Side-chain changes in an antibody Fv against thioredoxin

The target was thioredoxin from Hoyosellaceae: MPAIAQVGNSDFWTKVRDSEAAAIVEFWGPWCGLCRAFTPTLEQFAEDNASQLHVFGVHVGNEPDIAAEYGVTSTPTTLVFHQGKVVRTMKGVRSRAELDAELAEFL

The starting Fv, numbered sequentially along each chain, was: VH: EVQLVQSGAELKKPGESLKISCKASGYDFTRRLIVWVRQMPGEGLEWMGSIYPRSSNTRYSLSFEGRVTFSVDKSTTTAYLQWSSLKVSDSAIYYCARFGKTEKGTSTLDPWGQGTLVTVSS VL: DIVMTQSPSSLSASVGDRVTITCRASQSIYNLLNWYQQKPGKAPKVLIYAATNLESGIPSRFSGSGSGSHFTLTISSLQPEDFATYYCQEYPQVNVVTFGQGTKVEIK

All structures and binding effects described here were inferred by computation, not observed.

1. The first mutant combined heavy S107A with light Y30I. Heavy Ser107 had hydrogen-bonded to the backbone of target Gly61, and light Tyr30 had rested against target Pro30. Predicted binding was about the same as for the starting design, which remained the reference, our best design so far. The alanine traded the hydrogen bond for contact with target Pro64, and the isoleucine still met Pro30, so nonpolar contact may have offset the loss.

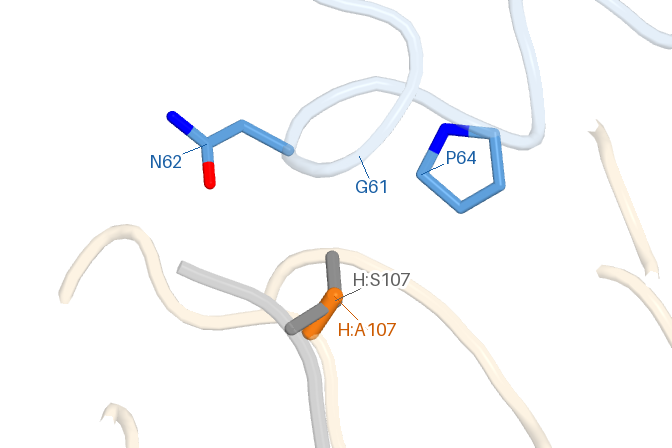
Heavy S107A is shown beside target Gly61, Asn62 and Pro64, with the old side chain gray, the new one orange and target residues blue. The close-ups each come from a single predicted structure, whose polar contacts are dashed; the text follows the consensus of the predictions, so the two can differ.

2. Heavy L33K replaced a leucine that lay against target Pro64 and Ala68 and bonded through its backbone to target Asp65. This mutant was predicted to bind far less tightly than the reference. It could not be placed reliably on the target, but a long, charged side chain probably suited that small nonpolar patch much less well than leucine.

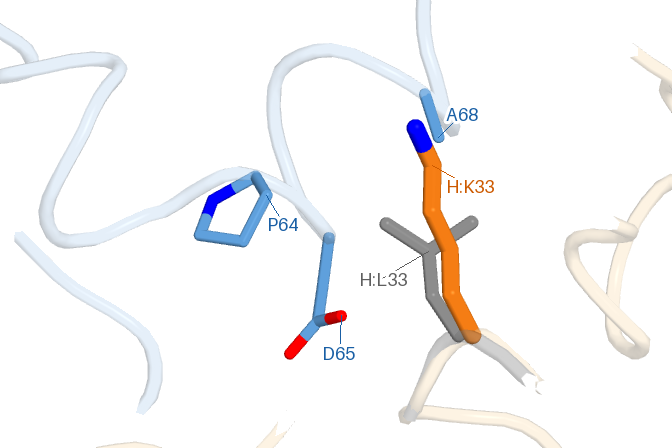
Heavy L33K is laid onto the earlier design's pose, beside target Pro64, Asp65 and Ala68.

3. Heavy K101P, S107T and T108L came with light N95I. Heavy Lys101 had bonded to the backbone of target Asn62 and formed a salt bridge with target Glu63. Heavy Ser107 had bonded to target Gly61, heavy Thr108 had no steady partner, and light Asn95 had touched target Pro64. The modelled interface was worse than the reference's. The proline met target Asn9, Pro64 and Asp65, the new threonine bonded to the Asn62 backbone, and the isoleucine shifted to target Ala68. Losing the salt bridge was one plausible cost among several.

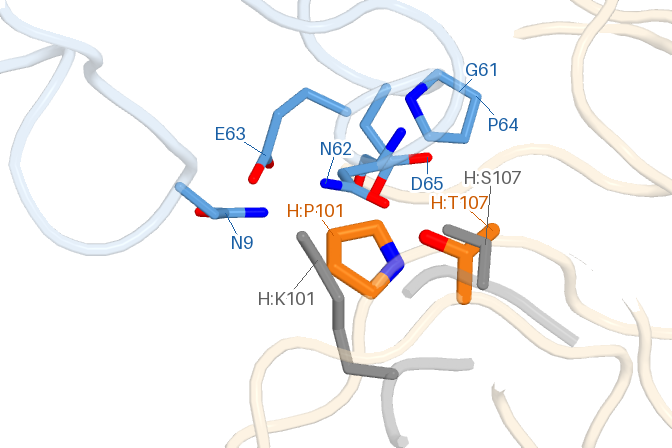
Heavy K101P and S107T are shown with target Asn9 and the stretch from Gly61 to Asp65.

4. Light L32N put an amide where leucine had leaned on target Trp31 and His59. The mutant was expected to bind about as strongly as the reference and was not kept. The asparagine only grazed those residues and target Pro30, suggesting that close packing here contributed little.

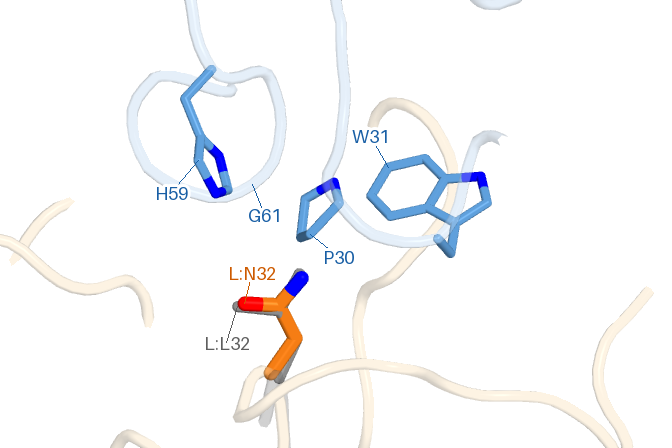
Light L32N is shown near target Pro30, Trp31, His59 and Gly61.

5. Heavy F99Y was paired with light P92S. Heavy Phe99 had sat against target Pro64, while light Pro92 had met target Trp31 through both packing and a backbone hydrogen bond. Predicted binding improved, and this mutant became the reference. Both new residues kept those contacts. Nearby, heavy Leu33, Lys101 and Ser107 gained packing along target Glu63 to Asp65, although Asp65 lost a salt bridge and a hydrogen bond. A closer overall fit may have helped, but this pair could not show which change was responsible.

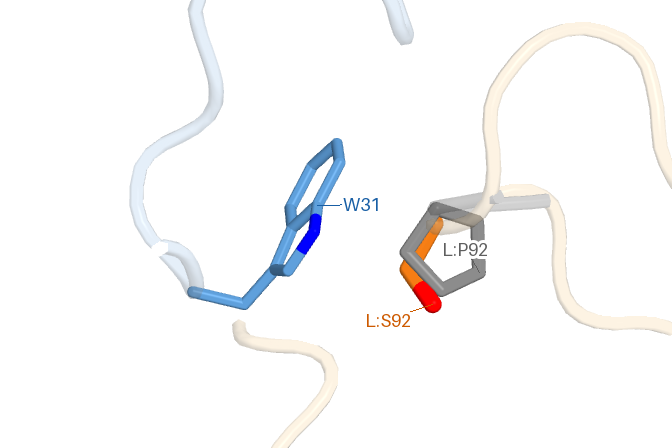
Light P92S is shown with target Trp31.

6. Light Y30L and Y91H replaced two tyrosines, the first now touching target Pro30 and Trp31, the second target Gly61. The mutant was predicted to bind less tightly than the reference. The leucine reached only Pro30, and the histidine hydrogen-bonded to the Gly61 backbone. That bond may have been poor compensation for the lost tyrosine packing.

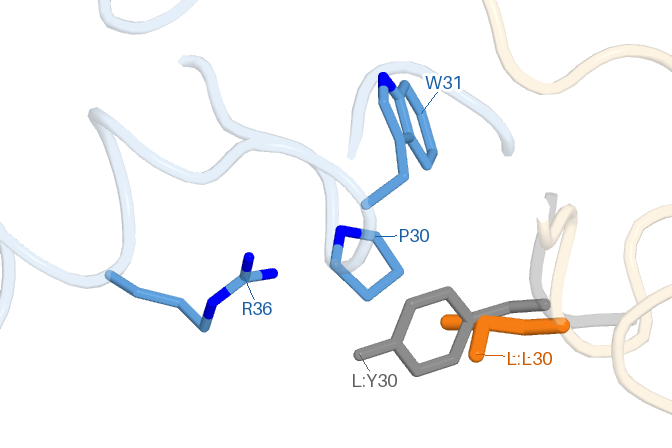
Light Y30L is shown near target Pro30, Trp31 and Arg36.

7. Heavy L33A, R54K, N57Q and G105Y came together. Heavy Leu33 had covered target Pro64, Asp65 and Ala68, and heavy Arg54 had paired with target Glu69, close to the like charge of target Arg17. Heavy Asn57 had bonded to the Ala68 backbone, while heavy Gly105 had brushed target Asn62. The computed interface was far worse than the reference's, with no dependable arrangement to inspect. Shrinking the leucine while altering two polar contacts may have loosened the hold on this target helix.

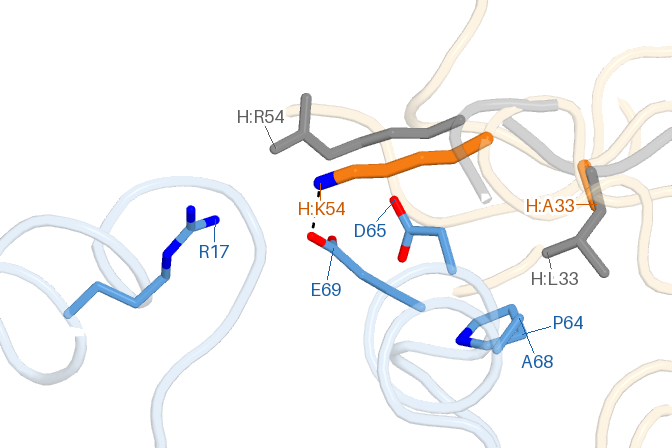
Heavy R54K and L33A are shown with target Arg17, Pro64, Asp65, Ala68 and Glu69.

8. Heavy S107T added a methyl group to a serine that bonded to the backbone of target Gly61 and touched target Pro64. The mutant was expected to bind more strongly and became the reference. Threonine kept the hydrogen bond, and other polar links returned: heavy Arg32 and Leu33 to target Asp65, and heavy Lys101 to target Asn62. The branched side chain may have steadied its loop while preserving the hydroxyl.

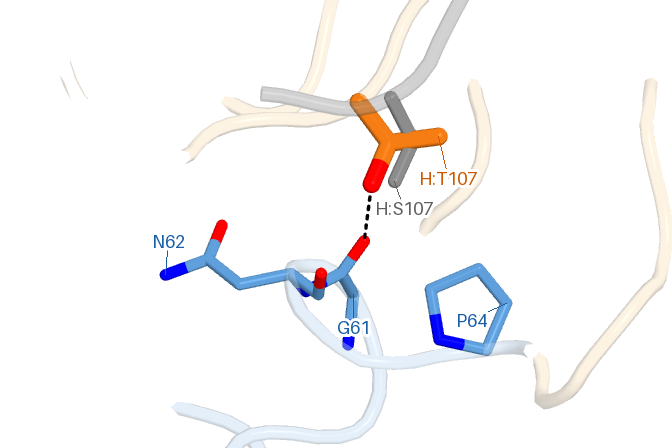
Heavy S107T is shown beside target Gly61, Asn62 and Pro64.

9. Heavy G105S was combined with light S92K. The glycine had scarcely reached target Asn62, whereas light Ser92 had packed against target Trp31 and bonded to it through the backbone. Predicted binding was severely compromised, and the contacts could not be assigned. Lysine may have crowded the tryptophan, or the heavy loop may have needed glycine's flexibility.

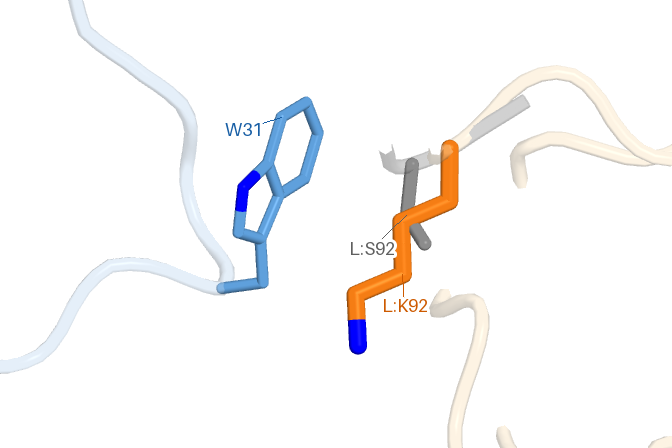
Light S92K is shown with target Trp31.

10. Light Y91L and N95I changed a tyrosine lying against target Gly61 and an asparagine that touched target Pro64 and bonded to its backbone. This mutant was predicted to bind less tightly than the reference. The leucine only skimmed target Trp31 and Gly61, and the isoleucine left Pro64 for target Ala68. Either retreat could have explained the decline.

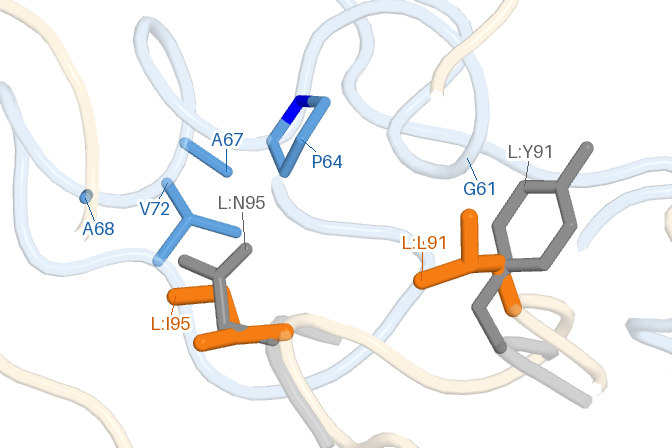
Light N95I and Y91L are shown with target Gly61, Pro64, Ala67, Ala68 and Val72.

11. Heavy K101L and G105S joined light Y30I and N95W. Heavy Lys101 had engaged target Asn62 and Glu63, with heavy Gly105 just reaching Asn62. Light Tyr30 had met target Pro30, and light Asn95 target Pro64. The modelled interface was far worse than the reference's, and its geometry was uncertain. Leucine could not form the salt bridge and tryptophan may have been too bulky, but neither effect was isolated.

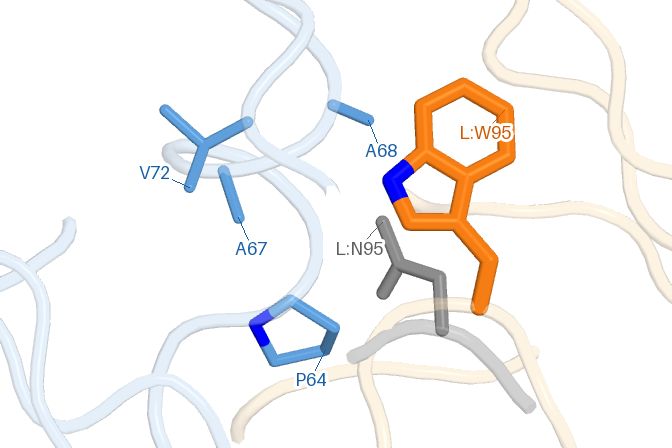
Light N95W is laid onto the earlier design's pose, near target Pro64, Ala67, Ala68 and Val72.

12. Light Y30E put an acid in place of the ring resting on target Pro30. The mutant was expected to bind about as strongly as the reference, which stayed in place. Glutamate kept the Pro30 contact and added a hydrogen bond to target His59, while contacts elsewhere were both gained and lost. This position apparently did not require an aromatic ring.

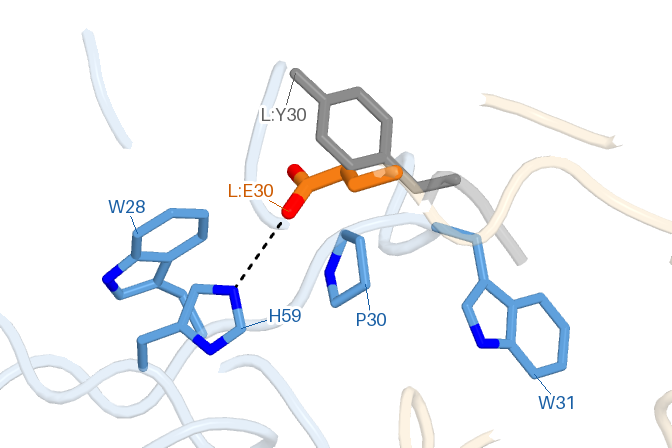
Light Y30E is shown near target Trp28, Pro30, Trp31 and His59.

13. Heavy Y99F removed the hydroxyl from the ring against target Pro64, restoring the starting residue. Predicted binding weakened, which suggested that tyrosine had contributed to the gain in mutant 5. Phenylalanine still touched Pro64, so the direct contact did not explain the difference. Hydrogen bonds from heavy Leu33 to target Asp65 and from heavy Lys101 to target Asn62 disappeared, hinting at an indirect effect.

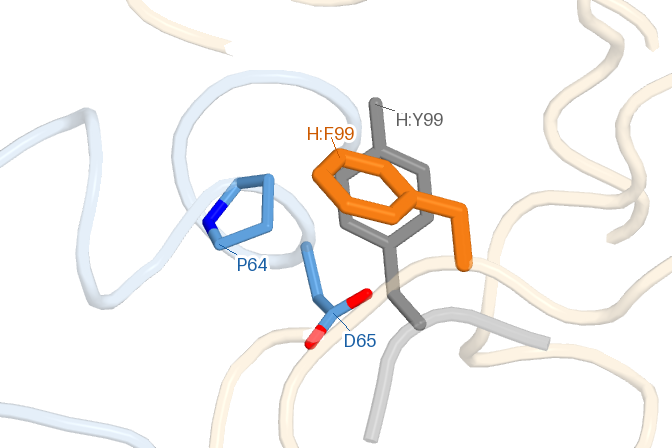
Heavy Y99F is shown beside target Pro64 and Asp65.

14. Heavy R31Y, Y99W and E103K came with light N95L. Heavy Arg31 had lain against target Trp13, and heavy Glu103 had no steady partner. Heavy Tyr99 and light Asn95 had both touched target Pro64, the asparagine also bonding to its backbone. The mutant was predicted to bind more tightly and became the reference. Heavy Trp99 stayed on Pro64, and light Leu95 spanned Pro64 and target Ala68, whereas isoleucine had reached only Ala68. Heavy Tyr31 made only glancing contacts and heavy Lys103 no steady ones, while heavy Lys101 gained a hydrogen bond to target Asn9. Fuller cover of the nonpolar patch was a plausible reason, though no single change could be credited.

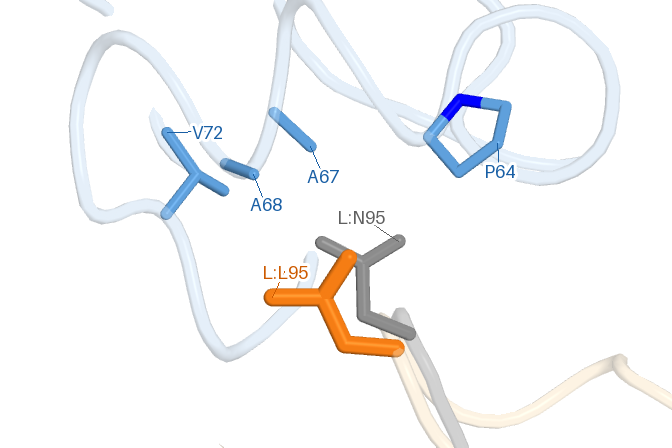
Light N95L is shown with target Pro64, Ala67, Ala68 and Val72.

15. Heavy R32Y, L33R and Y52I were combined with light Y91F. Heavy Arg32 had formed a salt bridge with target Asp65, and heavy Leu33 had covered target Pro64, Asp65 and Ala68. Heavy Tyr52 had lain along the same helix, bonding to target Glu69, and light Tyr91 had met target Gly61. The computed interface was far worse than the reference's, and no trustworthy placement emerged. Arginine at heavy position 33 may have repeated lysine's problem, compounded by the loss of polar partners for the helix.

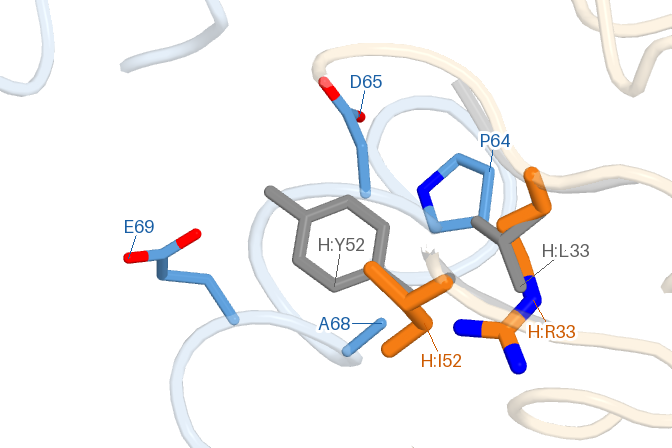
Heavy L33R and Y52I are laid onto the earlier design's pose, beside target Pro64, Asp65, Ala68 and Glu69.

16. Heavy L33F substituted an aromatic ring for the leucine over target Pro64, Asp65 and Ala68. The mutant was expected to bind far less strongly than the reference, and its contacts remained unresolved. Since phenylalanine is also nonpolar, size and shape probably mattered here as well as hydrophobicity.

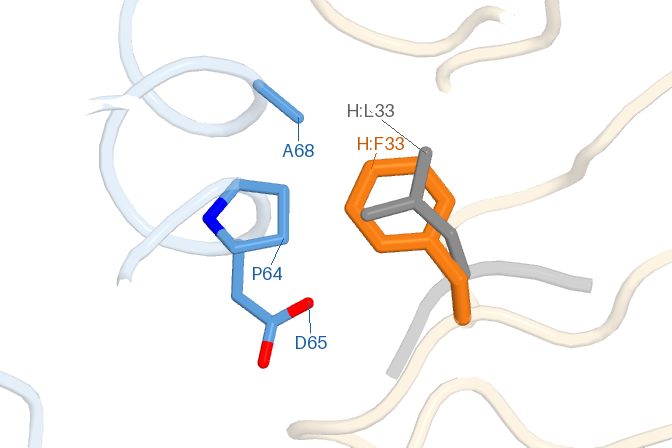
Heavy L33F is shown beside target Pro64, Asp65 and Ala68.

The best design overall was mutant 14, with a confidently modelled interface and predicted binding far better than at the start. It carried heavy R31Y, F99W, E103K and S107T, together with light P92S and N95L.

Its sequence was: VH: EVQLVQSGAELKKPGESLKISCKASGYDFTYRLIVWVRQMPGEGLEWMGSIYPRSSNTRYSLSFEGRVTFSVDKSTTTAYLQWSSLKVSDSAIYYCARWGKTKKGTTTLDPWGQGTLVTVSS VL: DIVMTQSPSSLSASVGDRVTITCRASQSIYNLLNWYQQKPGKAPKVLIYAATNLESGIPSRFSGSGSGSHFTLTISSLQPEDFATYYCQEYSQVLVVTFGQGTKVEIK

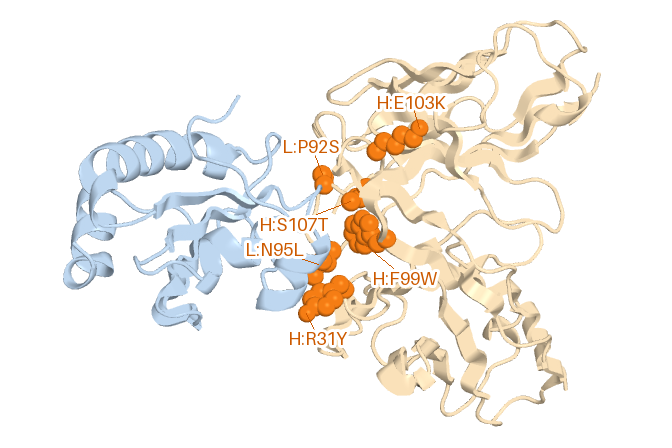
The whole final complex is shown with the target pale blue, the binder pale orange and the side chains that differ from the start as orange spheres.

So what did this target want? The predictions favored well-fitted nonpolar cover over target Pro64 and Ala68: leucine at heavy 33, tyrosine or tryptophan at heavy 99, and leucine at light 95, though the last two residues were tested only in company. Around that patch, the best design answered the target's acids, with heavy Lys101 on Glu63, heavy Arg32 on Asp65, and heavy Tyr52 and Arg54 on Glu69. Heavy Asn57 and Thr107 bonded to the target backbone, with threonine preferred over serine at 107. On the light chain, Tyr91 lay against target Gly61, a small residue at 92 met target Trp31, and Val94 covered target Val60, Thr73 and Ser74. Light positions 30 and 32 tolerated polar replacements.

Above all, the predictions argued against charge or aromatic bulk at heavy 33. Less certainly, because these changes always came with others, they disfavored shrinking heavy Leu33, replacing heavy Lys101, heavy Gly105 or light Tyr91, and placing lysine at light 92 or isoleucine or tryptophan at light 95.